# Substitutions in a two-helix minibinder

The starting design is a 78-residue minibinder that lays two helices against a glycerophosphodiester phosphodiesterase from Halobacteriales.

Target: MELIAHRGCADEYPENTLHALERASRRLPAVELDVRRCGSGELVVFHDETVDRVTDRTEAVADLDWTDLRELAVLDSDEGVPLLSEALAAVPPSVSVQVELKETGVGADAATVVAQSGREARFTSFVPEALAEVREADPDASLGYLFGGGPGVEGGLDTARELDCDSLHPHADLCIGTDVVERAHADGMDVIAWGADSQSVFEALRAAGADGATADSWTVAGVEADAEDGAAVAD

Starting design: GVEELIKLLMAIYKEEYKVSPRIYFYQGLYDALVAKGEGNSADGKEYQAIIAALKVERAPIRAEINAVKAIIDELLAQ

The two are predicted to dock like this:
């Protein structure tokens, strides 16, 4: 079961920063990041609608220009909010990228930025319309539908089929507690769980047959943190 | 051992999913009423009562999930 660095391993590094994405790429074969449009129109890597959880500011991302966002300190680090283009350049070519679209109106531009980077990526979203935008811009794009208990097993499968998704991204609880993994596989889709927050959940996902999981730390898979310090890990 | 506890955990999750979809269904109905300003209607109060009863039914199942998770996580940390 493949482990994907959620926001660049948010329990280990400042989430969604170049530092997080680069460092997680040295440990895991895949990274995941979140995309929004900022006030000046660029696609930036940021999870929340507003900046207050991870910075000392309170504005919406949509109300800040790129030149403001780059100067913010993410989680008291020296790292600012990166552009999507910067994040794609920072991740080694051997590491796959999962690009989560947080809103509508970004899918076509996200597909353009990914294509210009020369990188292939999986586009994911909780918002079906955002995925439809990517499909319209790139008929061959790899799409994944993120969902939880609200849509449920039937709603998630129906939406993913309508979008011709390559992967299904149910919450870990659905993967463990229902037949969604078996059903997705019967439809020819990979299953990438989210919400894998412990070793017990990770092992239950493996037993359920999930193909991958996003996680905030590699330790959920039993991969040891270096006992002395993470900086001792050579590339 | 740990493999048997993981199978137990998965079985308990399956028991939870006999209840949780009904909670999600009635929550969806209630949220639609709130969006119309009708959350305090007779239907809104009925949906809230149904959700509360289902959460009472689910609570011991979730407690068991959390207890088994904690045992597994402790064993795997050794």
């Amino acid at each position: 079961m493949e482990l994907i660095a959620h926001r660049g391993c948010a329990d280990e590094y400042p989430e969604n920063t170049l530092h997080a994405l680069e460092r997680a790429s040295r440990r895991l074969p895949a990274v995941e990041l979140d995309v929004r449009r900022c006030g000046s129109g660029e696609l930036v890597v940021f999870h929340d609608e507003t900046v207050d959880r991870v910075t000392d500011r309170t504005e919406a991302v949509a109300d800040l220009d790129w030149t403001d966002l780059r100067e913010l300190a993410v989680l008291d680090s020296d790292e600012g909010v990166p552009l999507l283009s910067e994040a794609l350049a920072a991740v080694p070519p051997s590491v796959s990228v999962q690009v989560e679209l947080k809103e509508t109106g970004v899918g076509a531009d996200a597909a353009t930025v990914v294509a210009q980077s020369g990188r292939e990526a999986r586009f994911t979203s909780f918002v079906p319309e955002a995925l439809a935008e990517v499909r319209e811009a790139d008929p061959d794009a790899s799409l994944g539908y993120l969902f939880g208990g609200g849509p449920g097993v039937e709603g998630g499968l129906d939406t993913a089929r309508e979008l011709d998704c390559d992967s299904l991204h149910p919450h870990a609880d659905l993967c463990i507690g229902t037949d969604v993994v078996e059903r997705a596989h019967a439809d020819g889709m990979d299953v990438i769980a989210w919400g894998a927050d412990s070793q017990s959940v990770f092992e239950a996902l493996r037993a359920a047959g999930a193909d991958g999981a996003t996680a905030d730390s590699w330790t959920v898979a039993g991969v040891e943190a270096d006992a002395e310090d993470g900086a001792a890990v050579a590339d | 051992g740990v493999e048997e506890l993981i199978k137990l955990l998965m079985a308990i999750y399956k028991e939870e999913y006999k209840v949780s979809p009904r909670i999600y269904f009635y929550q969806g109905l209630y949220d639609a009423l709130v969006a119309k300003g009708e959350g305090n209607s007779a239907d809104g109060k009925e949906y809230q009562a149904i959700i509360a009863a289902l959460k009472v039914e689910r609570a011991p199942i979730r407690a068991e999930i959390n207890a088994v998770k904690a045992i597994i996580d402790e064993l795997l940390a050794q």

On binder helix 1, I6 and M10 cover the target's I176, E203, A204, A207 and A208. Binder residues Y13, K14 and Y17 line the target stretch from D173 to T178, while Y24 reaches target G149. From helix 2, I72, D73 and L76 meet the target's Q199 and S200.

All structures and outcomes here are computed rather than measured, so they may be mistaken. Each trial makes substitutions in the parent, the best binder so far.

## Trial 1: Y to K at position 13, Y to R at position 17

Problem: What's the verdict on replacing both tyrosines?

Solution: Unfavourable, with far weaker predicted binding. The rings covered target D173 and its neighbours, and the variant has no reliable placement. Positive charge apparently cannot replace that packing, even beside an aspartate.

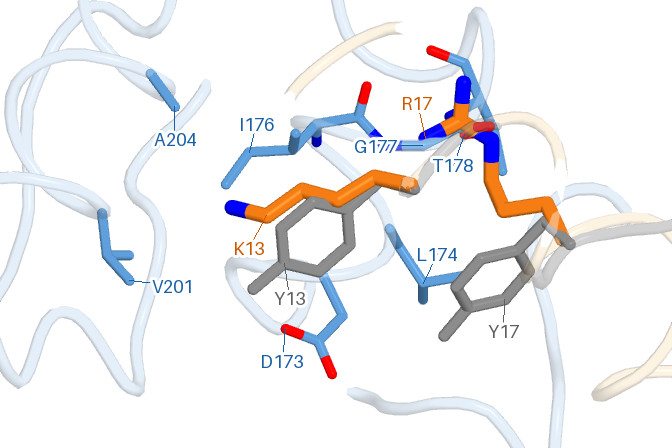
Y to K at position 13 and Y to R at position 17, overlaid on the parent's pose near target D173 and T178 (old side chains gray, new orange, target blue). Dashes in these pictures mark polar contacts in a single prediction; the text follows the consensus of the predictions, so the two can differ.

## Trial 2: L to M at position 9, M to G at position 10, K to L at position 14

Problem: Before ordering this trio, does it hurt binding?

Solution: Yes, predicted binding suffers badly, and docking becomes uncertain. Binder L9 only grazed the target and K14 met target G177, but M10 covered target I176, A207 and A208. Glycine probably leaves that hydrophobic patch bare and may destabilise the helix.

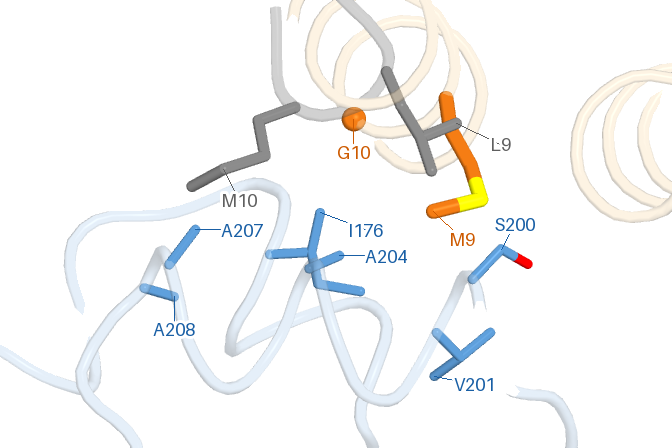
M to G at position 10 and L to M at position 9, near target I176, A204 and A207.

## Trial 3: Y to H at position 17, E to R at position 46, Q to R at position 48

Problem: What do these substitutions do to the interaction?

Solution: They tighten it in the prediction, giving a new parent. Histidine keeps only target T178 among tyrosine's partners, while binder Y24 gains target G150. Neither helix 2 arginine makes lasting contact. The smaller ring may fit better, or added positive charge may suit this acidic target.

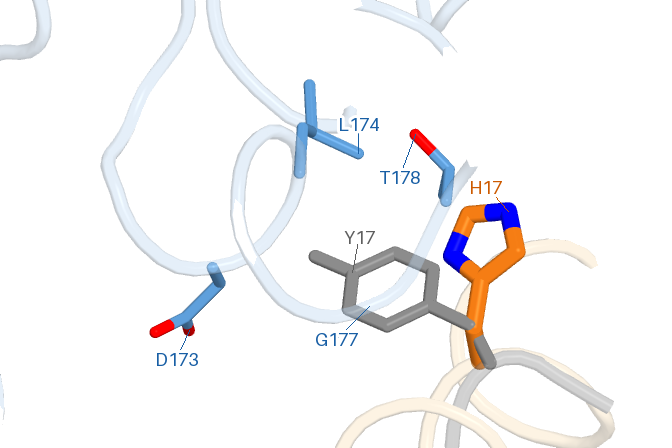
Y to H at position 17, near target D173, L174, G177 and T178.

## Trial 4: I to H at position 6, K to S at position 14, Y to V at position 24

Problem: What happens to binding with these helix 1 changes?

Solution: It is predicted to get much weaker, with no dependable pose. Binder I6 rested on target E203 and A204, K14 brushed G177, and Y24 covered G149 and G150. Lost packing at any of them could be responsible.

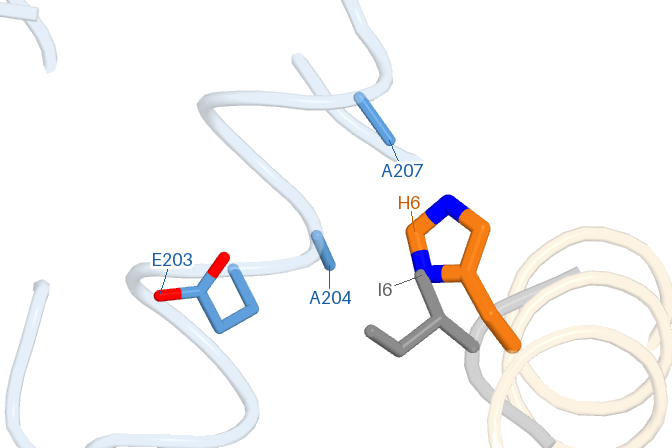
I to H at position 6, overlaid on the parent's pose near target E203 and A204.

## Trial 5: E to D at position 16, A to K at position 35

Problem: What's the verdict on this helix 1 pair?

Solution: Neutral. Predicted binding is about unchanged, so the parent stays. Neither position holds the target before or after, though binder Y24 slips off target G150.

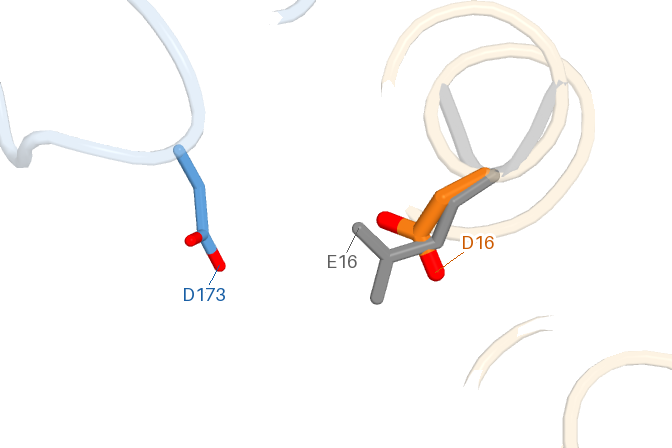
E to D at position 16, near target D173.

## Trial 6: K to A at position 14, K to N at position 69, D to E at position 73

Problem: Would ordering these three cost us binding?

Solution: Yes, modelled binding suffers greatly. Position 14 still skims target G177. On helix 2, position 69 trades packing against target S200 and V201 for a hydrogen bond to S200, while E73 keeps its S200 bonds and adds Q199. Extra hydrogen bonds may not repay lost packing.

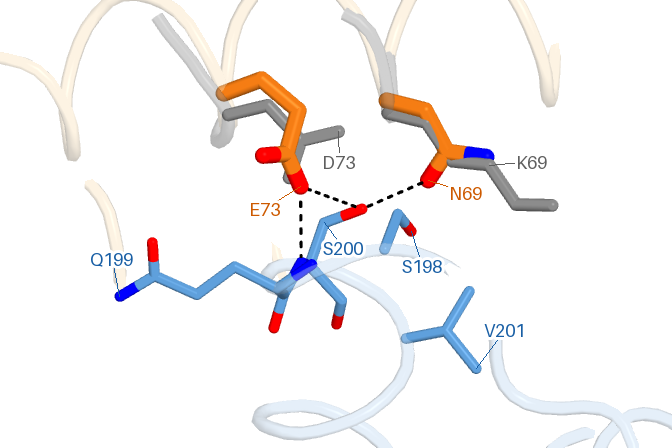
D to E at position 73 and K to N at position 69, near target Q199, S200 and V201.

## Trial 7: M to V at position 10, E to Q at position 16, D to E at position 73

Problem: What does this combination do to the interaction?

Solution: Nothing notable; the predicted interaction holds and the parent stays. V10 keeps target I176 but loses A207 and A208, and binder I6 and Y24 also shed contacts. Q16 brushes target D173, and E73 adds target Q199, perhaps compensating.

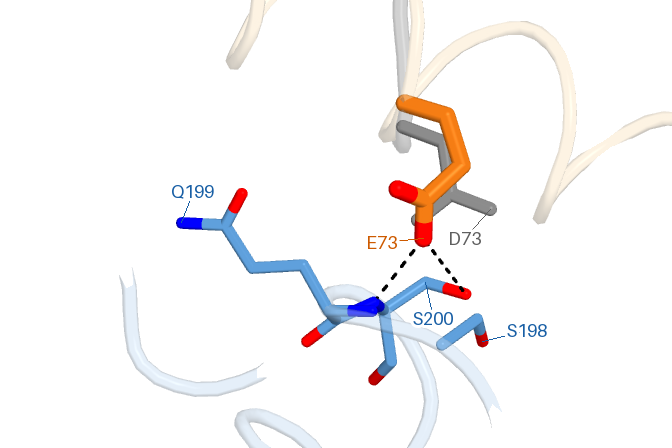
D to E at position 73, near target S198, Q199 and S200.

## Trial 8: I to W at position 6, E to D at position 16

Problem: What happens if we go with this pair?

Solution: Predicted binding gets far weaker, without a convincing pose. D16 was tolerated in trial 5, so tryptophan is the likelier cause, perhaps too bulky for isoleucine's place against target E203 and A204.

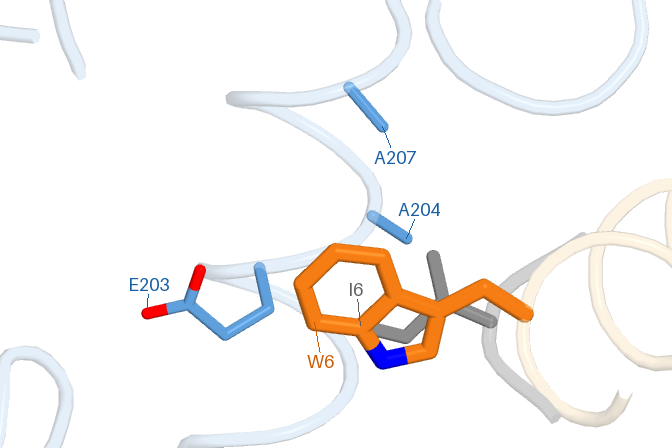
I to W at position 6, overlaid on the parent's pose near target E203 and A204.

## Trial 9: Y to L at position 13, K to L at position 14, E to Y at position 16

Problem: What's the verdict on changing these neighbours?

Solution: Unfavourable, with weaker computed binding. Both leucines keep their predecessors' contacts, and Y16 stays unengaged. Elsewhere, binder H17 and K69 gain bonds to target D173, while M10 loses target A207 and K69 loses S200. The binder may have shifted to a poorer fit.

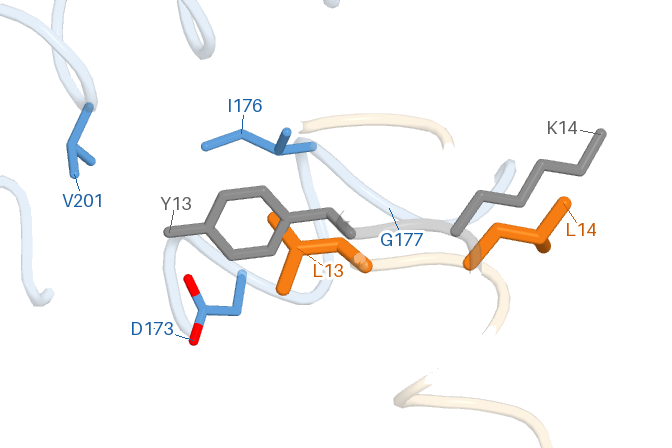
Y to L at position 13 and K to L at position 14, near target D173, I176 and G177.

## Trial 10: I to E at position 6, E to L at position 16

Problem: Before this pair goes on the order sheet, does it hurt?

Solution: Yes, expected binding falls sharply, and no clear pose emerges. Position 16 had no stable contact to lose. Glutamate at position 6 replaces hydrophobic packing with a charge that target E203 probably repels.

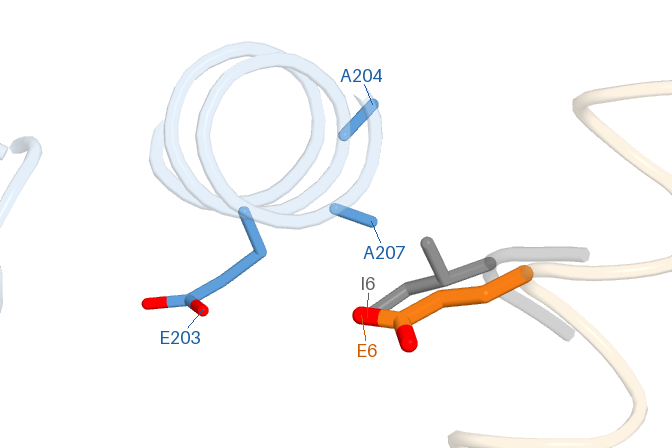
I to E at position 6, overlaid on the parent's pose near target E203 and A204.

## Trial 11: I to A at position 6, Y to M at position 24, L to E at position 76

Problem: How does the interaction respond to these three?

Solution: It loosens greatly in the prediction, leaving the placement uncertain. The original side chains covered target E203 and A204, the G149 loop, and Q199, respectively. With all three altered, the blame cannot be divided.

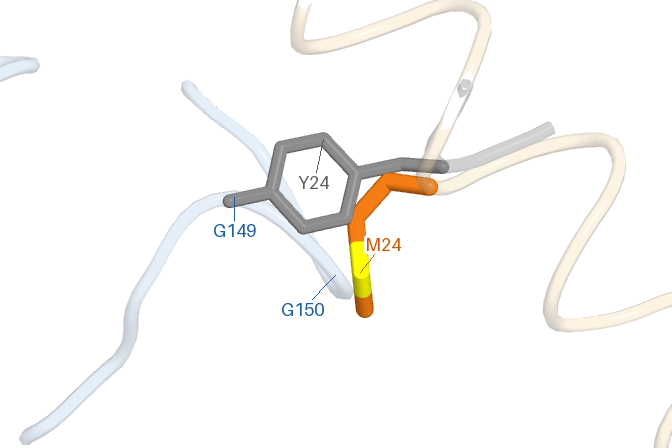
Y to M at position 24, overlaid on the parent's pose near target G149 and G150.

## Trial 12: S to A at position 20, K to R at position 69

Problem: What happens with this change on each helix?

Solution: Predicted binding improves, and this becomes the parent. Arginine keeps lysine's packing against target S200 and V201, adding a salt bridge to D197 and a hydrogen bond to S198. Its broad, charged tip probably suits that loop, although A20, away from the contacts, could help stabilise helix 1.

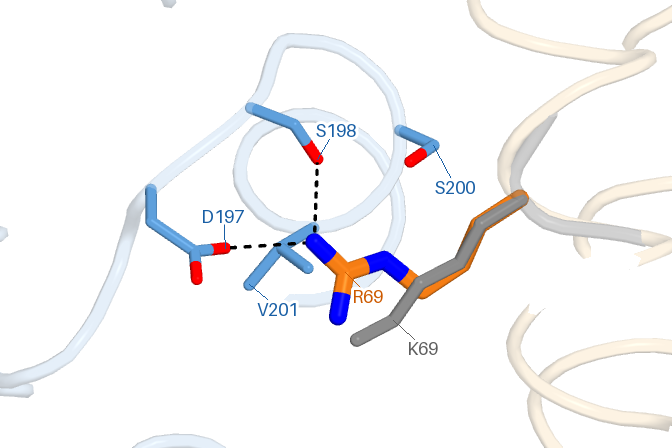
K to R at position 69, near target D197, S198, S200 and V201.

## Trial 13: H to Y at position 17, E to A at position 74

Problem: What's the verdict on restoring tyrosine alongside this alanine?

Solution: Unfavourable, with much weaker predicted binding. Y17 regains target D173 and L174, but binder Y24 loses target G150. Position 74 makes no lasting contact either way, suggesting that the larger ring fits less well despite touching more.

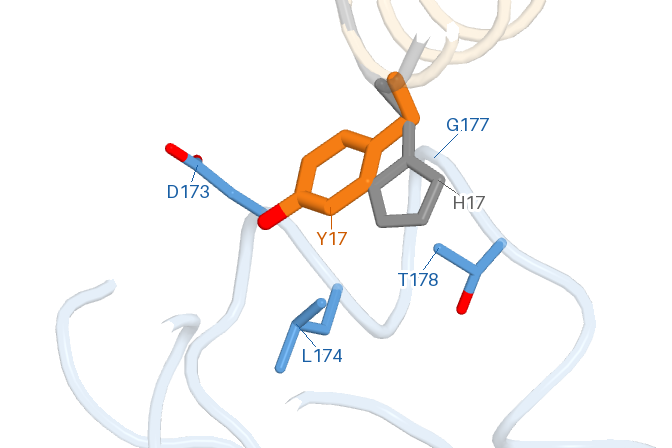
H to Y at position 17, near target D173, L174 and T178.

## Trial 14: Y to H at position 30, K to E at position 55

Problem: If we order this pair, does binding suffer?

Solution: No, the prediction is essentially neutral, and the parent stays. These sites, one on each helix, make no persistent target contact before or after.

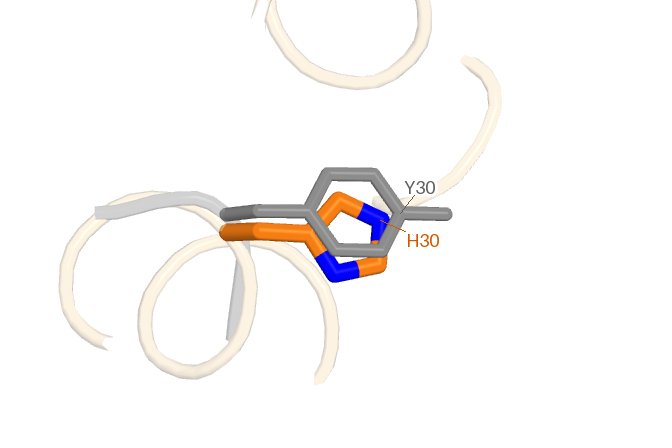
Y to H at position 30, with no target residue close enough to draw.

## Trial 15: M to Q at position 10, K to L at position 14, L to F at position 76

Problem: What does this trio do to the interaction?

Solution: It is predicted to loosen it greatly. Q10 retains only target I176, L14 eases away from G177, and F76 reaches E203 as well as Q199. Valine lost the same contacts at position 10 in a neutral trial, so glutamine's polarity or the other substitutions may be responsible.

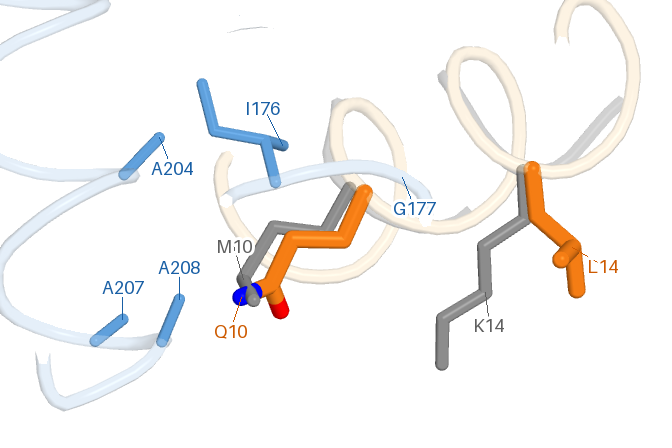
M to Q at position 10 and K to L at position 14, near target I176, G177 and A207.

## Trial 16: A to D at position 53, E to A at position 74

Problem: What happens if we take this helix 2 pair?

Solution: Nothing really; predicted binding is roughly unchanged, and the parent stays. Neither site engages the target before or after. Tolerance of A74 here further implicates tyrosine in trial 13.

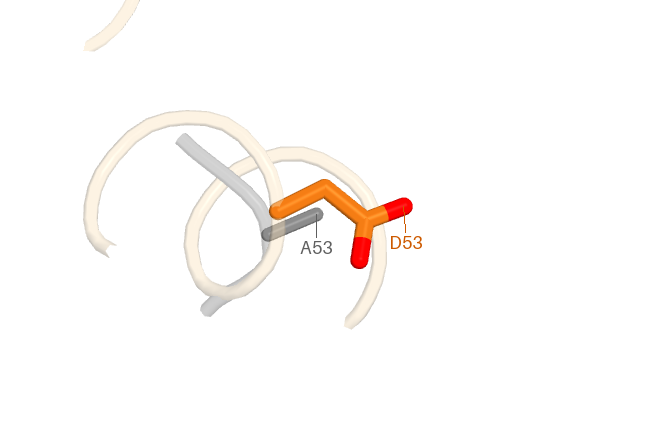
A to D at position 53, with no target residue close enough to draw.

## Trial 17: K to I at position 14, D to G at position 73

Problem: What's the verdict on these interface substitutions?

Solution: Unfavourable, with far weaker modelled binding and no trustworthy pose. K14 lay against target G177, and D73 hydrogen-bonded to target S200. Glycine has no side chain to make those bonds, though isoleucine may also contribute.

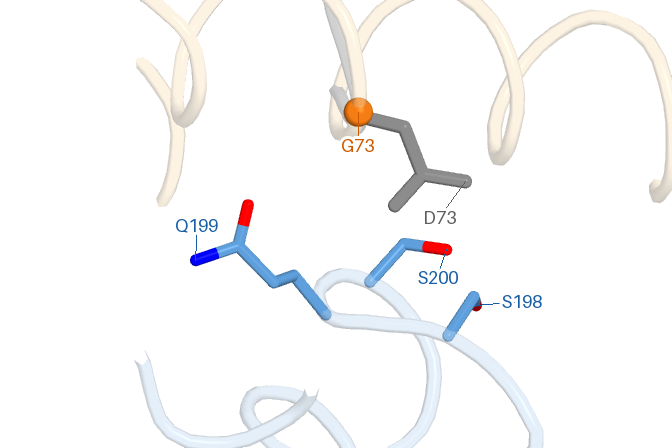
D to G at position 73, overlaid on the parent's pose near target Q199 and S200.

## What this target wants

The best design carries the substitutions from trials 3 and 12: GVEELIKLLMAIYKEEHKVAPRIYFYQGLYDALVAKGEGNSADGKRYRAIIAALKVERAPIRAEINAVRAIIDELLAQ

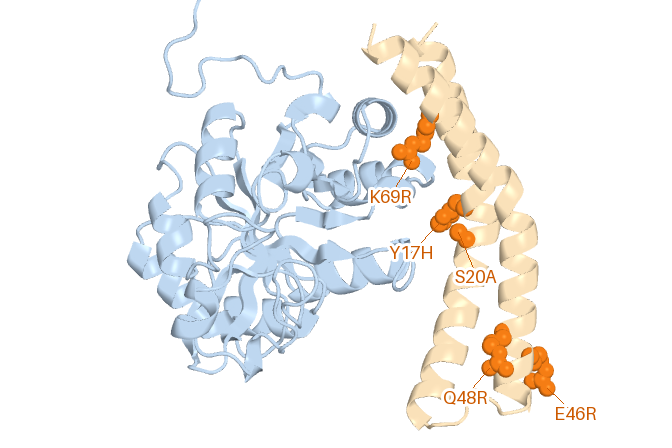
The final complex, with the target pale blue, the binder pale orange and substituted side chains as orange spheres.

On binder helix 1, the predictions favour medium-sized hydrophobic side chains at positions 6 and 10, aromatic rings at 13 and 24, and histidine over tyrosine at 17. Every variant replacing I6 or K14 fares worse, though neither is ever changed alone.

On helix 2, they favour R69 reaching target D197 and S198, an acidic residue at 73 bonding to S200, and hydrophobic packing from I72 and L76. Binder R62 also forms a salt bridge with target D173 in the final model, though no trial tests it.

The predictions argue against glycine at 10 or 73, against bulky, polar or tiny residues at 6, and against assuming that more contacts mean a better design.